The surface covered by this binder was a patch of beta strands, largely nonpolar, bordered by loops that offered polar side chains and exposed backbone. It belonged to the sulfur carrier protein ThiS of Vibrio caribbeanicus, and the binder was a helical minibinder of 74 residues.

Target sequence: MTLEKHLSSRVSERVDNNTVNILLNGESRQVHQNSSLYTLVKQEKLIDRGVVIAINNQIIPHHQWEQKLMVEGDNISIFQAIAGG

Starting design: SRKEEAQQALVKLAKRFAASGKNKEKRDKLARILAYVAYGYEEYFSEETYEDFLEELPEDEREEVKELVEILKQ

A model of the two together, with the target as the first chain:
Amino acid sequence: MTLEKHLSSRVSERVDNNTVNILLNGESRQVHQNSSLYTLVKQEKLIDRGVVIAINNQIIPHHQWEQKLMVEGDNISIFQAIAGG
Amino acid sequence: SRKEEAQQALVKLAKRFAASGKNKEKRDKLARILAYVAYGYEEYFSEETYEDFLEELPEDEREEVKELVEILKQ
Repeated sequence: MTLEKHLSSRVSERVDNNTVNILLNGESRQVHQNSSLYTLVKQEKLIDRGVVIAINNQIIPHHQWEQKLMVEGDNISIFQAIAGG
Repeated sequence: SRKEEAQQALVKLAKRFAASGKNKEKRDKLARILAYVAYGYEEYFSEETYEDFLEELPEDEREEVKELVEILKQ
């Protein structure tokens, strides 16, 4: 049993032609193409006034989240208070 | 612009804090500062909270945060 076989098996389990790969706080994620930043925030249960989101070190204002589509290779950082802030 | 560069610098600083598990309190307070300067949520930011955050930082980080926040508050 080899590491290469294990990694190949995980990749082959996802046949997802309509996704893009992004980084979310340093972790790889696949999201559906044409998904907005708001969709990601909702899926992560981070809809909170104290949440700050940056894409490629550029802060995205809250009112733009619904219109901001994620693209392949986006480096997304989400900051919030520990208390759900 | 100078404000855009200051925002990017604060984001980079916050990412550095996030990479350190010992800096969760700093990350939380910095996120509140980012929310205030980026989004205008005054309920998350007070001078008392800001002063407490600054006192927790080493001198070089303290001065960096002060400079960036001053630029963004203009």

The binder's first helix lay against target Ala54, Asn57, Ile59 and Phe79. Its second helix stretched from target Ile82 across Val52 to Pro61, and the following loop met target Arg49. All structures and binding effects described here were predicted by computation, not measured.

The first round put glutamate in place of Val11, a first-helix residue nestled among target Ala54, Asn57, Ile59 and Phe79. The variant was predicted to be a far weaker binder than the starting design. No reliable pose emerged, probably because this mostly nonpolar site could not accommodate a buried charge.

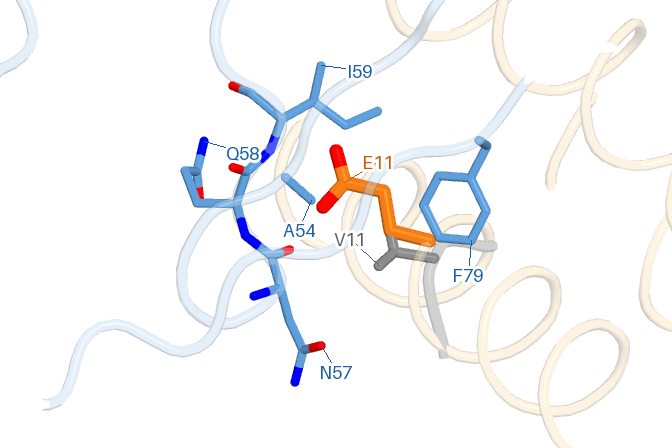
Glutamate (orange) in place of Val11 (gray), overlaid on the earlier pose, with target Ala54, Asn57, Ile59 and Phe79 in blue. Here and below, any dashes link polar atoms that lie close in one sampled model; the discussion ignores those that don't recur across predictions.

Next came serine in place of Asp28, which hydrogen-bonded from the second helix to the backbone of target Ile82. The computed verdict was beneficial, and the substitution was carried forward. Serine kept the bond and also rested against Ile82, suggesting that a small, neutral side chain fitted this loop more closely.

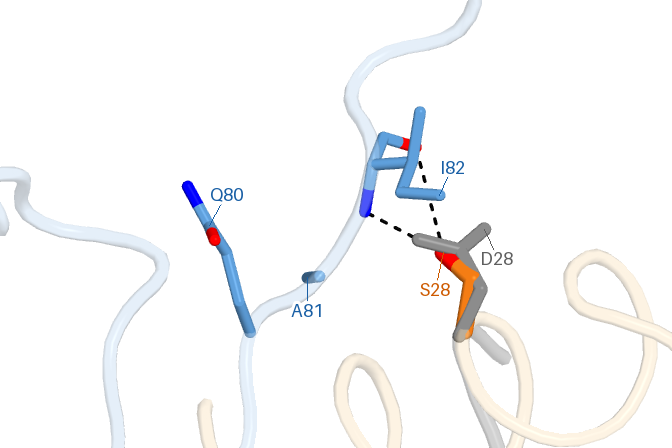
Serine in place of Asp28, beside target Gln80, Ala81 and Ile82.

Round three tried lysine in place of Tyr39, a second-helix residue that touched target Val52, Ile59 and Pro61 and hydrogen-bonded to the backbone of Ile53 and Ile60. The modelled interaction was roughly preserved, and tyrosine stayed. Lysine found no lasting contact, but binder Leu34 reached target Ile59 and backbone bonds moved from target Ile82 to Ala81, perhaps compensating.

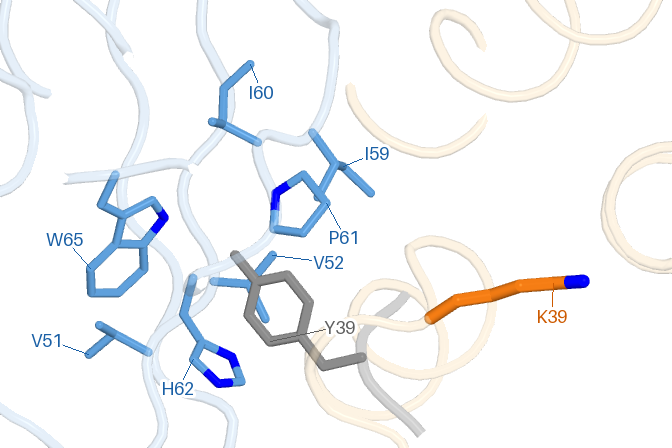
Lysine in place of Tyr39, near target Val52, Ile59, Ile60 and Pro61.

Asparagine then went in place of Gln7, which leaned from the first helix onto target Ile59. Predicted affinity stood below that of the best design so far. The shorter amide still touched Ile59, but binder Tyr41 and Glu43 lost target Arg49, so the cost may have arisen elsewhere in the interface.

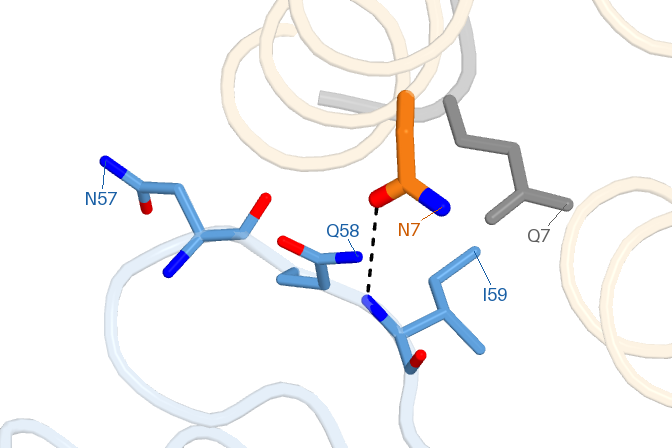
Asparagine in place of Gln7, with target Asn57, Gln58 and Ile59.

Round five combined methionine in place of Lys15, glycine in place of Ala31 and aspartate in place of Glu43. The first-helix lysine had hydrogen-bonded to target Asn57, the second-helix alanine had covered target Phe79 through Ala81, and the loop glutamate had paired with target Arg49. The variant lost predicted affinity. The salt bridge survived, but methionine gave up the hydrogen bond, glycine only grazed the target, and binder Val11 lost some packing; any of these might have been responsible.

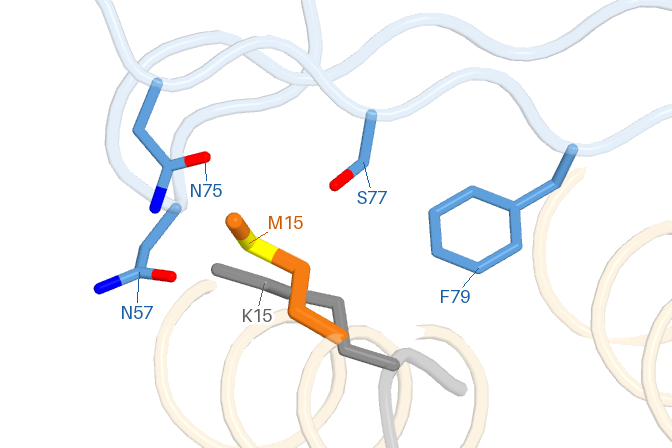
Methionine in place of Lys15, among target Asn57, Asn75, Ser77 and Phe79.

Phenylalanine was next put in place of Leu34, on the second helix against target Val52 and Phe79. This variant was predicted to bind far more weakly than the best design so far. The ring kept both contacts and added target Ile59, so the contacts did not explain the drop, though crowding was possible.

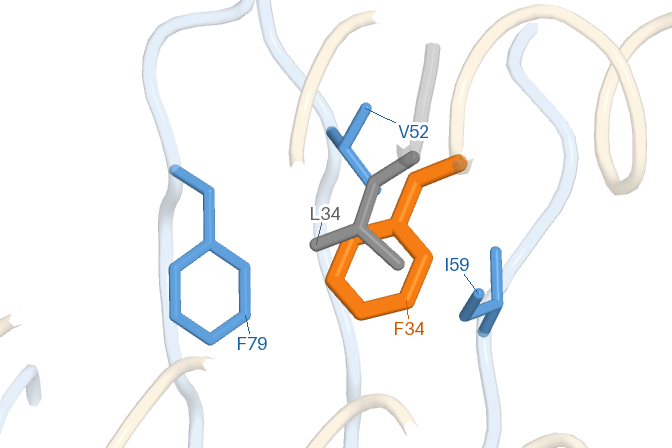
Phenylalanine in place of Leu34, facing target Val52, Ile59 and Phe79.

Round seven set valine in place of Glu43, the loop's salt-bridge partner for target Arg49. The computed verdict was strongly detrimental. No dependable pose was found, plausibly because valine, unlike aspartate, could not supply the matching charge.

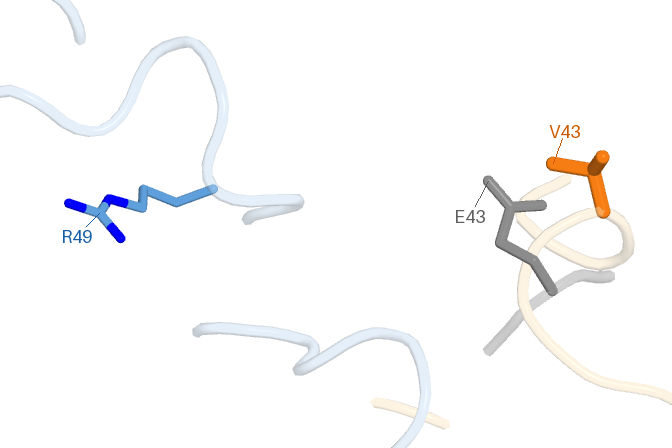
Valine in place of Glu43, with target Arg49.

Leucine followed in place of Tyr39, whose ring lay on target Val52, Ile59 and Pro61 while it bonded to nearby backbone. The modelled interaction was strengthened, and leucine joined Ser28 in the best design so far. It touched target Ile59 and Pro61, while binder Gln7 and Arg27 gained bonds to the backbone of target Ile59 and Ile78, respectively. Together with the lysine result, this suggested that tyrosine's hydrogen bonds were dispensable and that a smaller nonpolar group let the helices settle better.

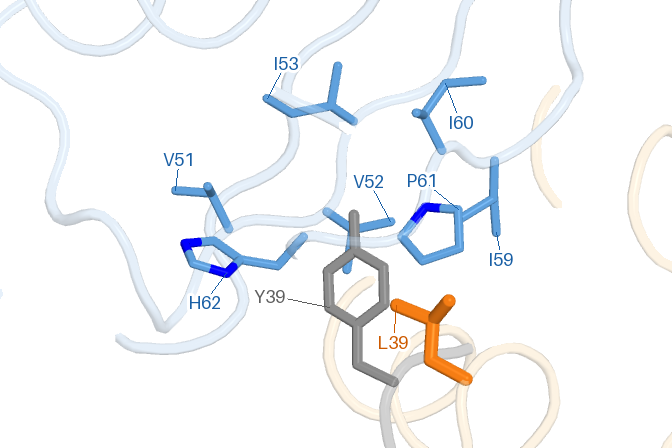
Leucine in place of Tyr39, near target Val52, Ile59 and Pro61.

Round nine introduced arginine in place of Ala18, leucine in place of Ala35 and valine in place of Ala38. The first sat in a loop without a regular partner; the others, on the second helix, brushed target Val52 and Ile59, respectively. Predicted affinity stood about level with the best design so far, and the set was not adopted. Arginine bonded to target Asn25 and Ile78, leucine covered target Gly50 and Val52, and valine met target Ile59. Binder Arg27 lost target Ile78 and Phe79, however, so one arginine may simply have displaced another.

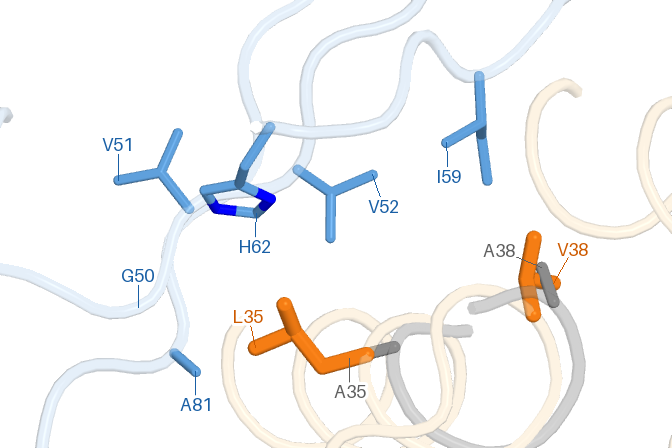
Leucine in place of Ala35 and valine in place of Ala38, over target Gly50, Val52 and Ile59.

The next variant had leucine in place of Gln7, alanine in place of second-helix Arg27 and glutamate in place of Ser28. All three originals made hydrogen bonds: glutamine to target Ile59, arginine to target Asn25 and Ile78, and serine, in this model, to target Gln80 and Ala81. The variant lost computed affinity. The replacements made glancing contact at most, pointing to the missing bonds collectively as the likely cause.

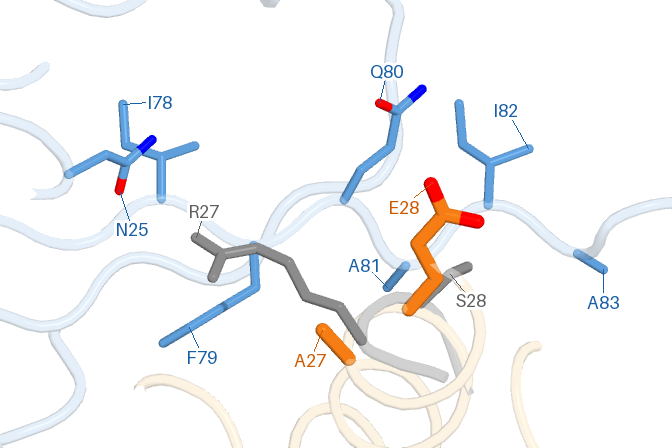
Glutamate in place of Ser28 and alanine in place of Arg27, near target Asn25, Ile78, Gln80 and Ala81.

Round eleven used tyrosine in place of Gln7, methionine in place of Ala31 and valine in place of Arg32. Glutamine had held target Ile59, alanine had touched target Phe79 and Ala81, and the second-helix arginine had bonded to that Ala81's backbone. The variant was a far weaker predicted binder. It had no trustworthy pose to inspect; added bulk and lost hydrogen bonds were both plausible causes.

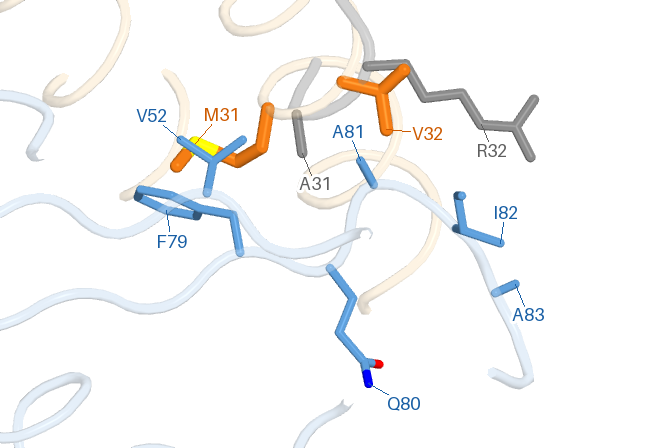
Methionine in place of Ala31 and valine in place of Arg32, overlaid on the earlier pose beside target Phe79, Gln80 and Ala81.

Then came lysine in place of Arg32, leucine in place of Ala35 and valine in place of Ala38. The arginine had bonded to target Ala81, and the alanines had skimmed target Val52 and Ile59. The computed verdict was beneficial, and all three were kept. Lysine touched target Ala81 and bonded to the backbone of target Ile82, while leucine and valine made the same contacts as in round nine. Fuller nonpolar packing may have helped, but no substitution was tested alone.

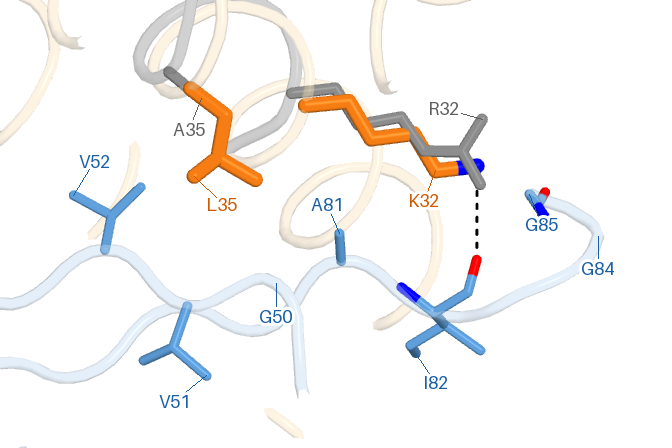
Lysine in place of Arg32 and leucine in place of Ala35, with target Gly50, Val52, Ala81 and Ile82.

Round thirteen put methionine in place of Phe45, a loop residue without persistent target contact. The modelled interaction was greatly weakened. Methionine also stayed off the target, while binder Lys24 and Arg27 lost contacts, hinting that the ring had supported the binder's own shape.

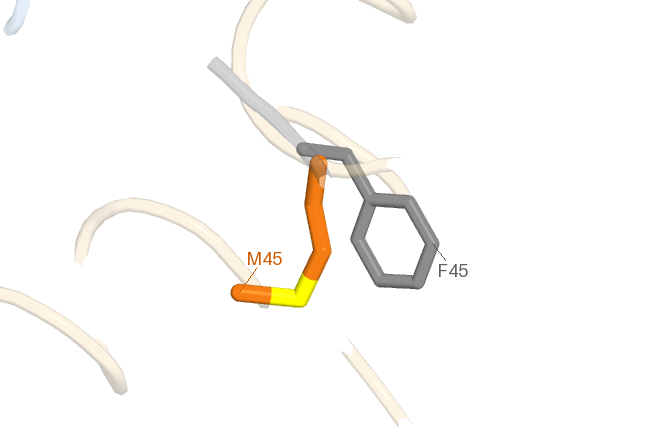
Methionine in place of Phe45, with no target residue close enough to show.

Valine was then tried in place of Ile33, a second-helix residue with no stable partner on the target. Predicted affinity stood far below that of the best design so far. Valine had no such partner either, but the pose shifted and binder Gln8 and Val11 lost contacts. The missing methyl group may have helped brace the helices.

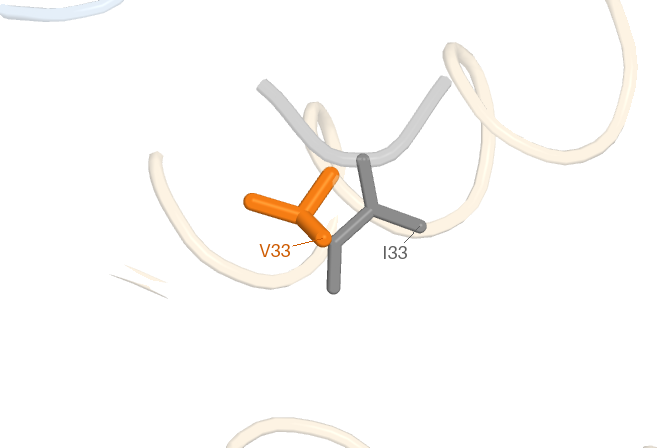
Valine in place of Ile33, with no target residue within drawing range.

Round fifteen placed arginine in place of both Gln7 and Gln8, and serine in place of Asn23. The first-helix glutamines had touched target Ile59 and Asn57, respectively; the second-helix asparagine had no consistent contact. The variant lost a great deal of predicted affinity. None of the new residues engaged firmly, and binder Val11 and Lys15 left target Phe79, suggesting a loosened first helix.

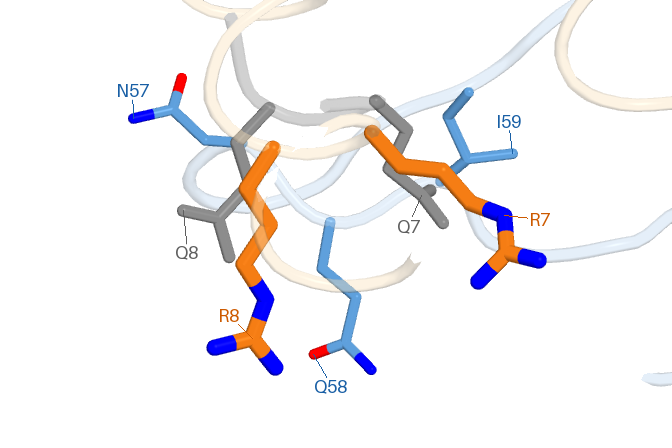
Arginines in place of Gln7 and Gln8, near target Asn57, Gln58 and Ile59.

Next were glutamate in place of Leu35, alanine in place of Leu39 and phenylalanine in place of Tyr44. The leucines had covered target Gly50, Val52, Ile59 and Pro61, and the loop tyrosine had touched target Gly50 and Ala81. The computed verdict was severely detrimental. No convincing pose remained, perhaps because a charge faced nonpolar surface just as neighboring packing was trimmed.

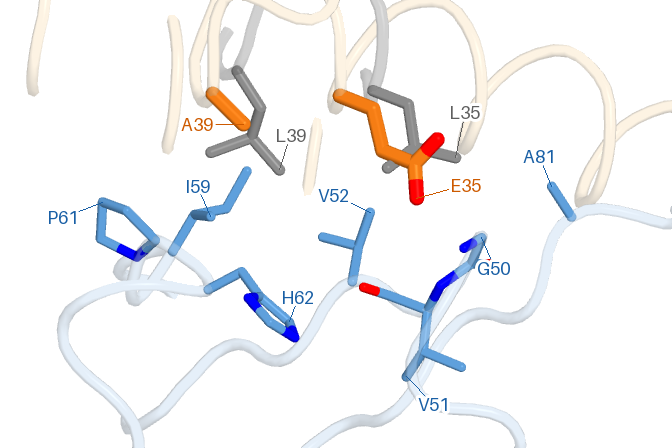
Glutamate in place of Leu35 and alanine in place of Leu39, with target Gly50, Val52, Ile59 and Pro61.

Round seventeen tested isoleucine in place of Leu34, which by then rested on target Ile59. The modelled interaction was essentially preserved, and leucine was retained. Isoleucine touched target Val52 instead, apparently an even trade between side chains of equal size.

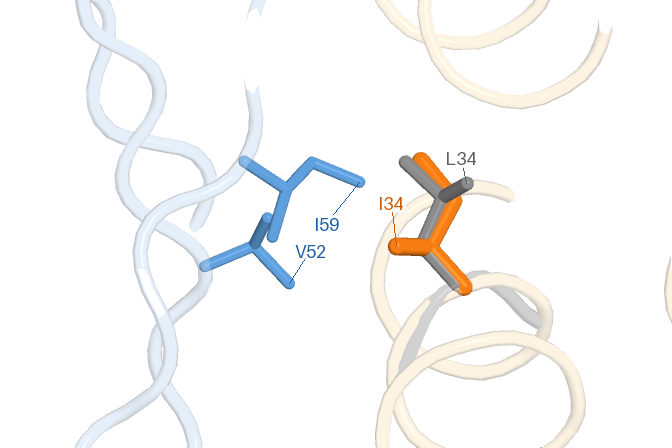
Isoleucine in place of Leu34, beside target Val52 and Ile59.

Isoleucine also went in place of Arg27, which bonded to target Asn25 and Ile78 and lay across target Phe79. Predicted affinity stood about level with the best design so far, which remained unchanged. Isoleucine kept only the Phe79 contact, while binder Ala31 gained target Ala81, so nonpolar packing seemed able to stand in for those bonds.

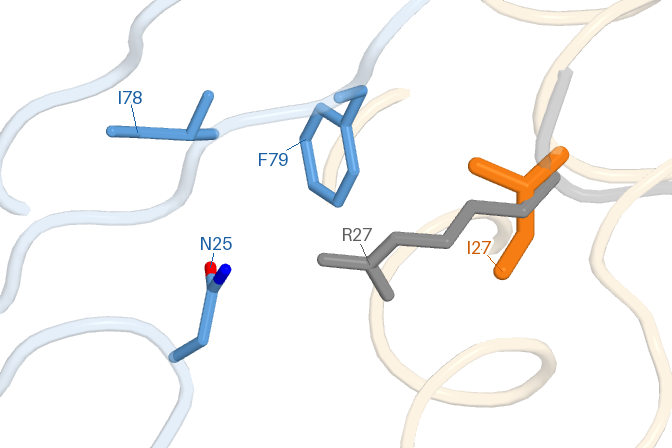
Isoleucine in place of Arg27, with target Asn25, Ile78 and Phe79.

The best design overall came from round twelve and carried Ser28, Lys32, Leu35, Val38 and Leu39. It was predicted to bind far better than the start, with a confidently modelled interface.

Final design: SRKEEAQQALVKLAKRFAASGKNKEKRSKLAKILLYVVLGYEEYFSEETYEDFLEELPEDEREEVKELVEILKQ

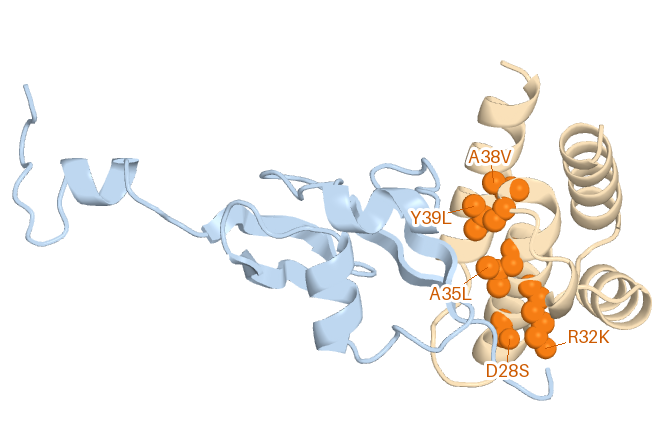
The final complex, with the target pale blue, the binder pale orange and the substituted side chains as orange spheres.

Taken together, the predictions favored an aliphatic center over target Val52, Ile59 and Phe79: valine at binder position 11, leucine or isoleucine at 34 and leucine at 39, plus Leu35 and Val38 when accompanied by Lys32. Around it they favored glutamine at binder position 7 and serine at 28, both bonding to target backbone. Binder Lys15, facing target Asn57, and Ala31 were changed only within unfavorable combinations, while position 27 accepted arginine or isoleucine.

The predictions argued against a negative charge at binder position 11, phenylalanine at 34 and removing several peripheral hydrogen bonds together. They also disfavored valine in place of Glu43, although its salt bridge was absent from the final model, and valine in place of Ile33 or methionine in place of Phe45, two residues that probably supported the interface from within the binder.